# Shaping a minibinder for an Accumulibacter protein

The target is a polyhydroxyalkanoic acid system family protein from Candidatus Accumulibacter, or possibly one domain of it. Its site is a largely hydrophobic groove, with helices for walls, strands for a floor and charged residues along the rim.

Target sequence: MSDIIIRRQHGKSLAEARASAEHMASELNEEFDLSYHWDGDVMRFKRPGVAGDLSVDDQQVALNIRLGFLLFALKPTIEREIHRFFDENFPS

Starting binder: SSESFLERLEEFLSTLMTEVLDLLRRRREEEEEEEEEEEEEEEEIEEEVRELFERLFRFLSRFAENGDPIGVIFAIIAIIIALARLLQ

Predicted structure:
């Protein structure tokens, strides 16, 4: 179902992580017109070609992204570079 | 360090930008539209891609200052949304 799955420890309290995520979501809405809403501690977002969710608990943040047809040709590159970037900067 | 993180972010974005540009060039070569008019159009599109990635880097560098996994995850969301808009 998800094309990109990333899970990392955030090193914050749940309240801090939740507030940080909302702050960044609001900035993405302003800069890139991200449509999103919260369902408890799960943020759901979508636009043509991309849908996903971000969940927050007291230890981890988890991202699940589903890529549509428009990004199909770039999917292997996106998956590879995202995971490489996280593995080099945030060892799990 | 934040400098190492910013270098890796720049490499990440540069790699993605190169792949997007390569994809667009291959699509135009397959259509066999390499006339002068199409060269001007291609240059405009490639400049738009470069400007998008510069805008992404400036926006995301604010998150990179903290080295925060949540910030990096939102950087990924921003990149993917921007790419979807560009290719739409």
């Amino acid at each position: 179902m998800s094309d990109i799955i990333i899970r990392r420890q955030h090193g914050k309290s749940l309240a801090e992580a939740r507030a940080s995520a909302e702050h960044m979501a609001s900035e993405l809405n302003e800069e890139f017109d991200l449509s999103y809403h919260w369902d408890g501690d799960v943020m759901r977002f979508k636009r043509p070609g991309v849908a996903g969710d971000l969940s927050v608990d007291d230890q981890q943040v988890a991202l699940n992204i589903r890529l549509g047809f428009l990004l199909f040709a770039l999917k292997p590159t996106i998956e590879r570079e995202i995971h490489r970037f996280f593995d080099e900067n945030f060892p799990s | 360090s934040s400098e190492s993180f910013l270098e890796r972010l720049e490499e990440f974005l540069s790699t993605l930008m190169t792949e997007v540009l390569d994809l667009l060039r291959r699509r135009r070569e397959e259509e066999e539209e390499e006339e002068e008019e199409e060269e001007e159009e291609e240059e405009e599109i490639e400049e738009e891609v470069r400007e998008l990635f510069e805008r992404l880097f400036r926006f995301l560098s604010r998150f990179a200052e903290n080295g925060d996994p949540i910030g990096v995850i939102f950087a990924i969301i921003a990149i993917i949304i921007a790419l979807a808009r560009l290719l739409q």

The binder has 88 residues and three helices. Helix 3 lies in the groove, while helices 1 and 2 rest against the walls. All structures and binding outcomes here are computed, not measured. Each step makes a few substitutions in the binder, starting from the best design so far.

Step 1. D68->S changes a loop residue that forms a salt bridge with target K12, and L83->W changes a helix 3 residue resting on target I78. Predicted binding is worse than that of the starting design, which stays. S68 only grazes the target. W83 adds target L74, but three other helix 3 residues each lose a contact, so the large ring may disturb how the helix sits.

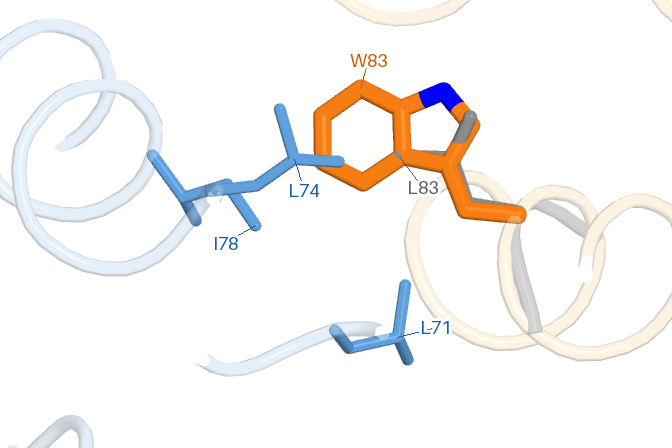
L83->W with target L71, L74 and I78, showing the old side chain in gray, the new one in orange and the target's residues in blue. Only one of the repeated predictions is pictured each time, with dashes for its possible hydrogen bonds; the discussion ignores those that don't recur across predictions.

Step 2. L16->D, P69->S and L83->F replace a helix 1 leucine grazing target T77 and I78, the proline that opens helix 3 against target F90, and the leucine on target I78. The variant ranks lower for predicted binding and is dropped. S69 trades F90 for a hydrogen bond to the backbone of target Q9, F83 keeps I78, and D16 sits near target E81. Lost proline packing and neighboring negative charges are both plausible costs.

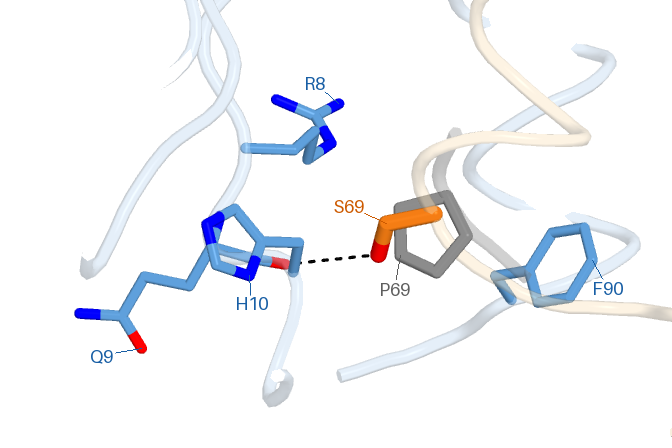
P69->S with target R8, Q9, H10 and F90.

Step 3. F12->Y alters a helix 1 ring lying on target E81, I82 and F85, while A78->V enlarges a helix 3 residue against target L28 and F32. Predicted affinity is greatly reduced, and the pair is discarded. Y12 leaves E81 and I82 to touch target R84 and hydrogen-bond with target E88, and V78 keeps the same partners. The hydroxyl may draw the ring out of its hydrophobic seat, or the branched valine may crowd the groove.

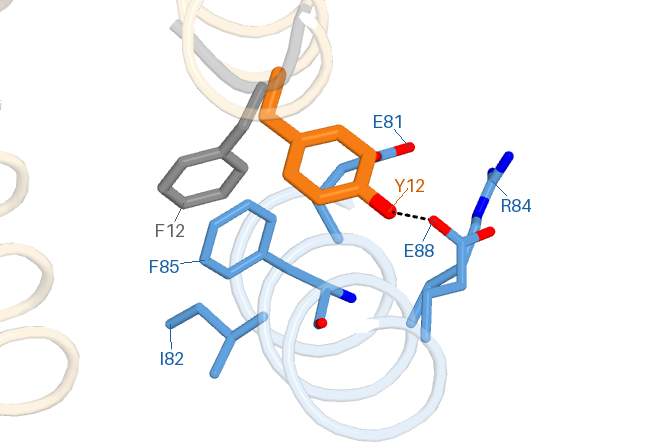
F12->Y with target E81, I82, R84, F85 and E88.

Step 4. L23->Y changes a helix 1 contact with target A73 and L74, and N66->D changes a loop residue with no steady partner. Together they strengthen modelled binding, making this the best design so far. Y23 touches the same two residues, D66 has no steady contact, and the binder's D68 loses its salt bridge. The contacts do not explain the gain.

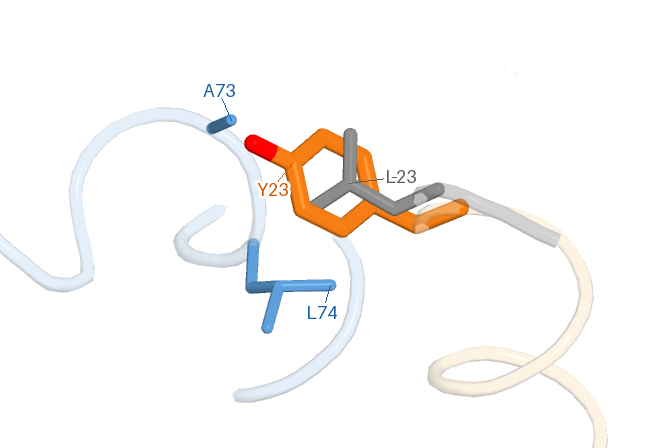
L23->Y with target A73 and L74.

Step 5. F74->R, A84->S and L87->K all fall in helix 3. F74 fills a pocket made of target A21, M24, A25, M43 and L54, A84 touches target L71, and L87 skims target L70, L71 and L74. The trio pushes predicted binding downward and is not kept. R74 abandons most of the pocket and pairs with target E27, S84 hydrogen-bonds to target R47, and K87 finds no partner. These polar bonds probably fail to repay the lost hydrophobic burial.

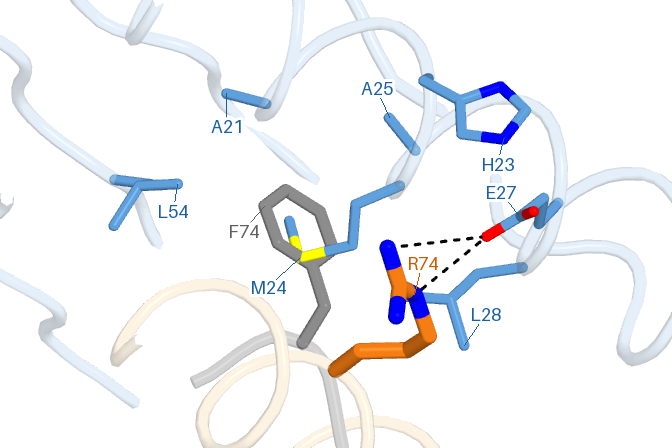
F74->R with target A21, H23, M24, A25, E27, L28 and L54.

Step 6. I70->V, V72->A and A82->G each trim helix 3. I70 touches target H10, K12, A17 and V61; V72 touches target F85, F86 and F90; and A82 touches target F32. The computed interaction is stronger, and all three carry forward. V70 makes only light contact, A72 keeps F86 and F90, and G82 has no steady partner, while the binder's F63 picks up target E27. A slimmer helix may settle more comfortably, though no single substitution can take the credit.

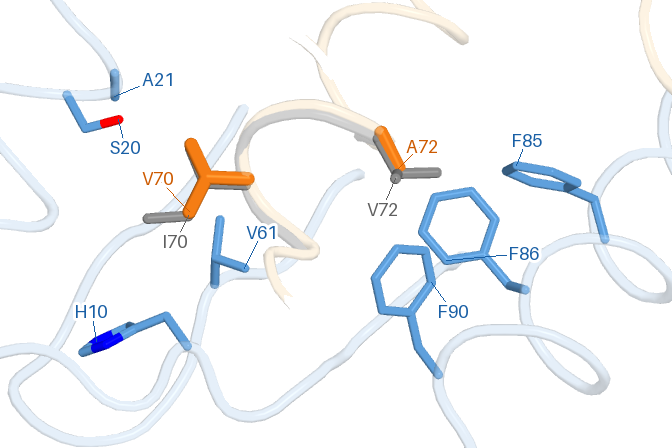
I70->V and V72->A with target H10, S20, A21, V61, F85, F86 and F90.

Step 7. F12->E, G67->M and P69->M replace the ring on target E81, I82 and F85, a loop glycine just reaching target F90, and the proline now on target R8, H10 and F90. Binding is predicted to be worse than for the best design so far, so they are dropped. M69 adds target F86, and M67 has no steady contact. E12 loses I82 and lands near target E81 and E88, where charge repulsion is a likely penalty.

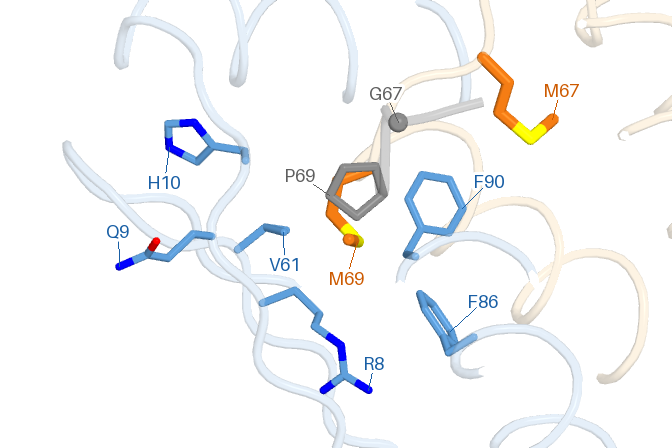
P69->M and G67->M with target R8, Q9, H10, V61, F86 and F90.

Step 8. E19->D shortens a helix 1 residue that touches target T77 and E81 and pairs with target R80. D68->Y replaces the aspartate again paired with target K12, and A72->F enlarges the residue on target F86 and F90. This variant ranks far lower for predicted binding and is rejected. D19 keeps its partners, Y68 rests on K12 without a salt bridge, and F72 adds target F85. Forcing a ring in where alanine fits may pry the interface open.

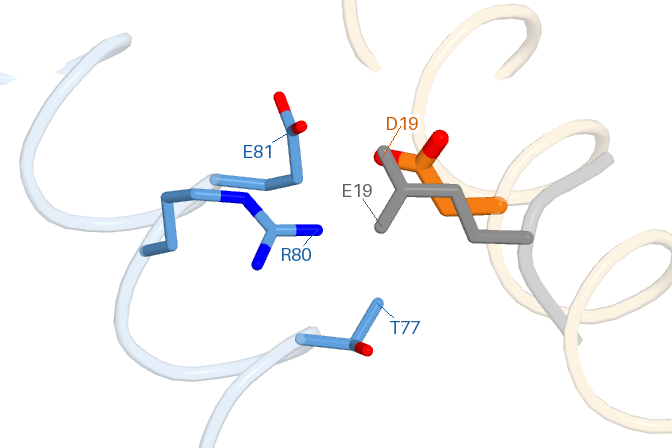
E19->D with target T77, R80 and E81.

Step 9. F5->L changes a helix 1 residue on target F85, N89 and F90, alongside E51->R, a helix 2 position with no steady contact. Expected affinity is reduced, and neither is kept. R51 also has no partner, while L5 no longer reaches F90. That suggests the larger ring is useful for spanning the two target phenylalanines.

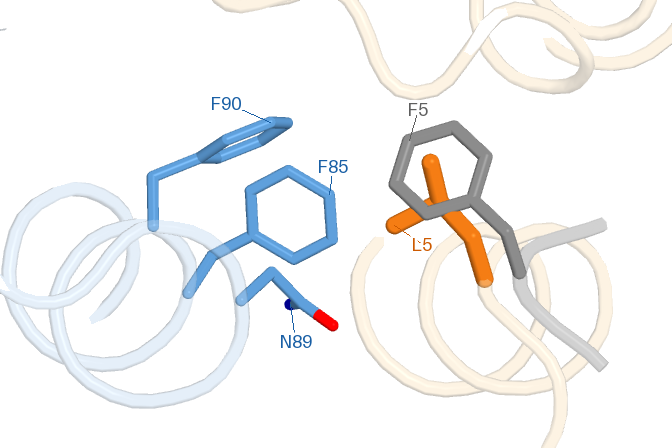
F5->L with target F85, N89 and F90.

Step 10. S4->R changes a helix 1 residue with no steady contact, and F74->M changes the ring in the pocket around target M24. R85->A removes a helix 3 arginine that bonds to the backbone of target F32, pairs with target D33 and touches target R47. The set leaves predicted binding about as it is and is not adopted. M74 holds only target M24 and A25, A85 grazes R47, and R4 stays unengaged. A flexible hydrophobe seems adequate in the pocket, and the bonds of R85 look dispensable.

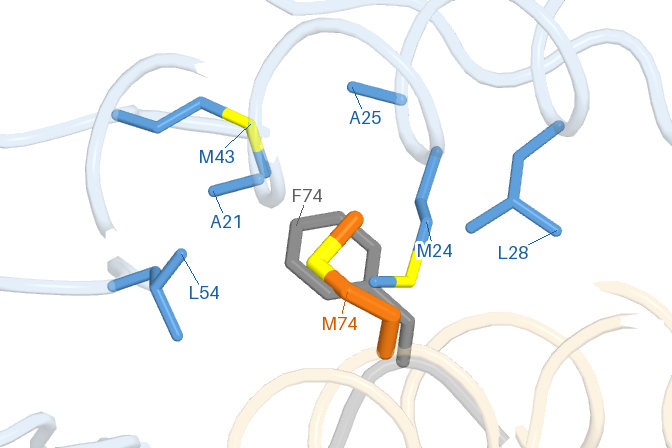
F74->M with target A21, M24, A25, L28, M43 and L54.

Step 11. L52->R replaces a helix 2 leucine skimming target F32, P69->K the proline on target R8, H10 and F90, and I81->T a helix 3 residue on target L34, R47 and V50. They push modelled binding downward and are set aside. R52 has no steady partner, K69 loses H10, and T81 swaps V50 for F32. A lysine beside target R8 and a hydroxyl in the oily groove could both be unfavorable.

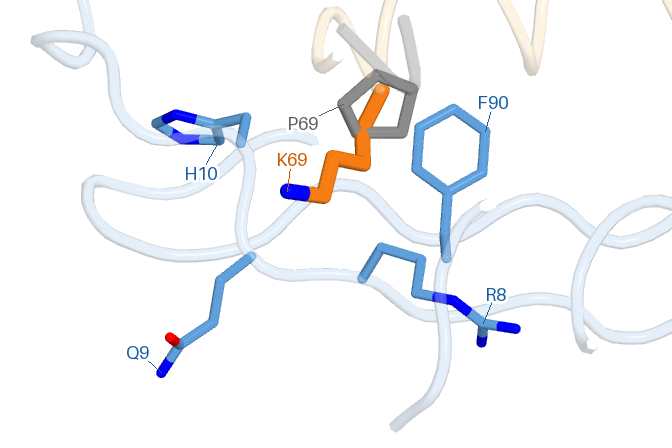
P69->K with target R8, Q9, H10 and F90.

Step 12. E7->R in helix 1 and R50->K in helix 2 change residues without steady contacts, while F74->M again replaces the pocket ring. The predicted interaction is neither clearly stronger nor weaker, so the best design so far stands. R7 and K50 remain unengaged, and M74 touches target A21, M24, A25 and M43. With its companions off the interface, this is cleaner evidence that methionine can stand in for phenylalanine.

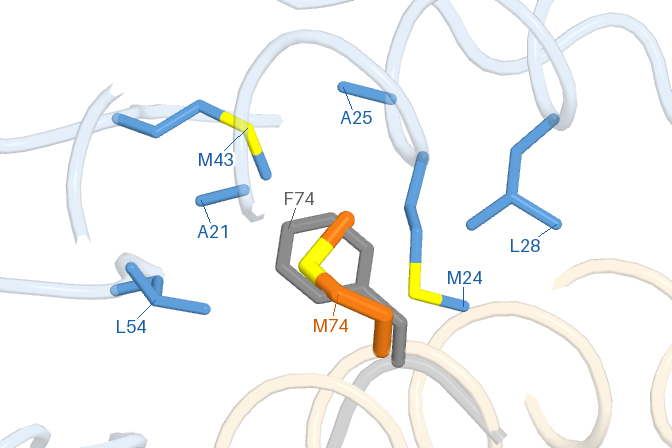
F74->M with target A21, M24, A25, L28, M43 and L54.

Step 13. L83->M, R85->A and L87->I rework the end of helix 3. L83 now only grazes target L71 and I78, R85 engages target F32, D33 and R47, and L87 skims target L70, L71 and L74. Predicted binding is better, and this becomes the best design so far. M83 settles on I78, A85 has no steady contact, and I87 behaves much like leucine. Methionine's flexible reach may help, but its effect is not isolated.

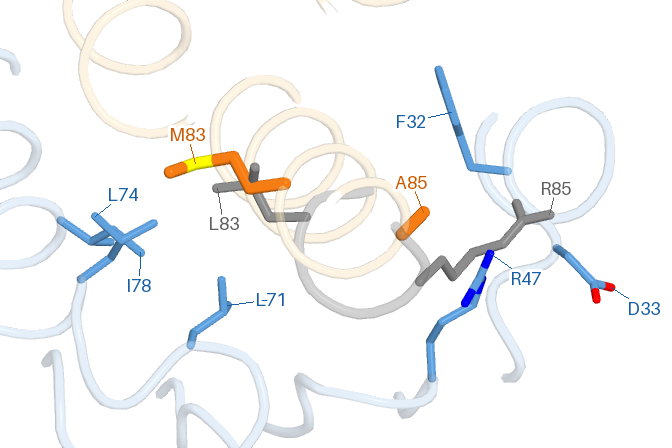
R85->A and L83->M with target F32, D33, R47, L71, L74 and I78.

Step 14. E19->F changes the contact with target T77. In helix 2, L56->V shortens a residue on target F32, and R62->Q replaces the salt bridge partner of target E27. The variant ranks lower for computed binding and is dropped. F19 and V56 gain no new partners, and Q62 loses touch with the target. The missing charge pair may contribute, as may the shorter reach of valine.

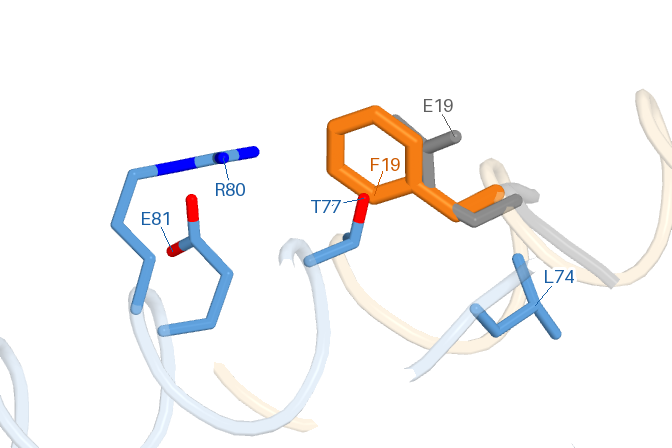
E19->F with target L74, T77, R80 and E81.

Step 15. R8->Q changes a helix 1 residue hydrogen-bonded to target N89, R62->K the partner of target E27, and I81->Y the residue on target F32, L34 and R47. Predicted affinity is reduced, so none is kept. Q8 and K62 preserve their polar bonds. Y81 leaves F32, adds target D33 and F45, and bonds to the backbone of target K46. The ring may be too bulky here, though the contacts show no clear cause.

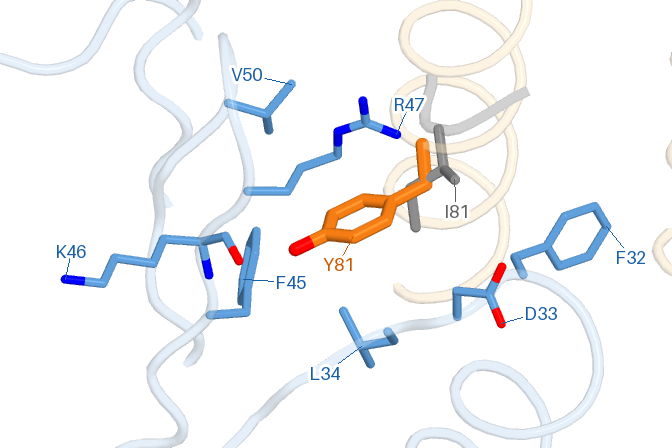
I81->Y with target F32, D33, L34, F45, K46, R47 and V50.

Step 16. R62->H replaces the arginine paired with target E27, F74->Y adds a hydroxyl to the pocket ring, and I87->L restores the leucine near target L70, L71 and L74. They weaken modelled binding and are discarded. H62 loses the salt bridge, and L87 still makes only light contact. Y74 keeps every pocket partner and bonds to the backbone of target A21, yet burying its hydroxyl may cost more than that bond returns.

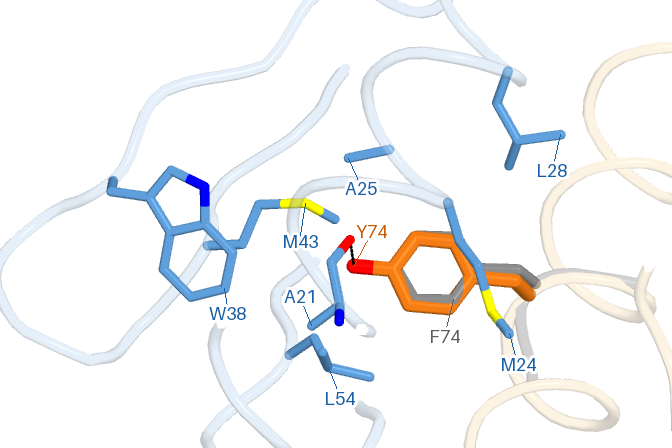
F74->Y with target A21, M24, A25, L28, W38, M43 and L54.

Step 17. E19->N changes the contact with target T77, F59->L a helix 2 ring on target E27, L28, E31 and F32, and I81->V the residue on target F32, L34 and R47. Predicted binding hardly moves, and the best design so far remains. N19 keeps T77, V81 trades L34 for target V50, and L59 makes only glancing contact. The binder's L52 and F63 gain contacts on the same wall, which may compensate.

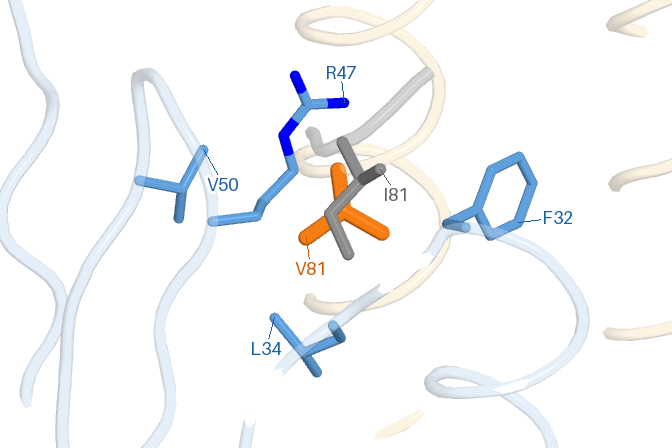
I81->V with target F32, L34, R47 and V50.

Step 18. D68->S replaces the partner of target K12, F74->M the pocket ring, and I76->V a helix 3 residue on target L63, I82 and F86. The computed interaction is about as strong as before, and the set is not adopted. M74 holds target M24, A25 and M43, while V76 loses L63. S68 gives up the salt bridge, but the binder's D66 takes it over, perhaps cushioning the change.

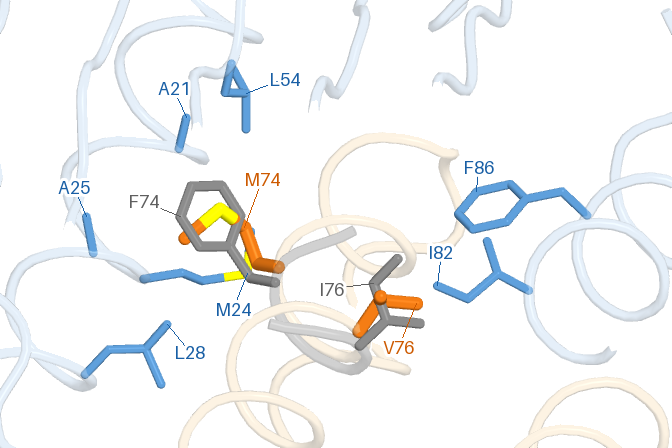
F74->M and I76->V with target A21, M24, A25, L28, L54, I82 and F86.

The best design overall comes from step 13. It carries L23->Y, N66->D, I70->V, V72->A, A82->G, L83->M, R85->A and L87->I. It is predicted to bind far better than the starting design, with a confidently modelled interface.

Final binder: SSESFLERLEEFLSTLMTEVLDYLRRRREEEEEEEEEEEEEEEEIEEEVRELFERLFRFLSRFAEDGDPVGAIFAIIAIIIGMAALIQ

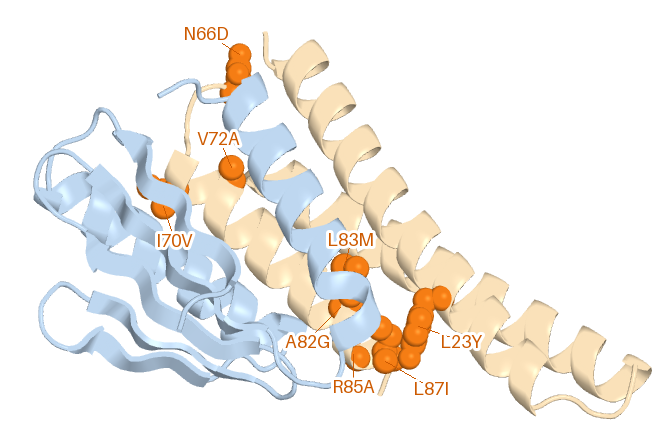
The final complex, with the target in pale blue, the binder in pale orange and side chains that differ from the start as orange spheres.

The predictions favor a hydrophobic helix 3 that fits the groove without overfilling it, although most evidence comes from grouped substitutions. Binder I73, I76, I77 and I80 line the groove. Position 74 suits phenylalanine or methionine in the pocket around target M24, position 81 suits isoleucine or valine near target F32, and methionine at 83 rests on target I78. Proline at 69 and small side chains at 70, 72, 78 and 82 complete the fit.

On the walls, the models favor binder F5 and F12 against the patch around target F85, with hydrophobes at 56 and 59 facing target F32. At the rim, they favor keeping binder R62 by target E27 and an acidic loop residue near target K12. They disfavor designs with rings at 72, 81 or 83, or with charges and hydroxyls at 12, 74 or 81. Here a new hydrogen bond is repeatedly no guarantee of better predicted binding, and snug nonpolar packing looks the safer choice.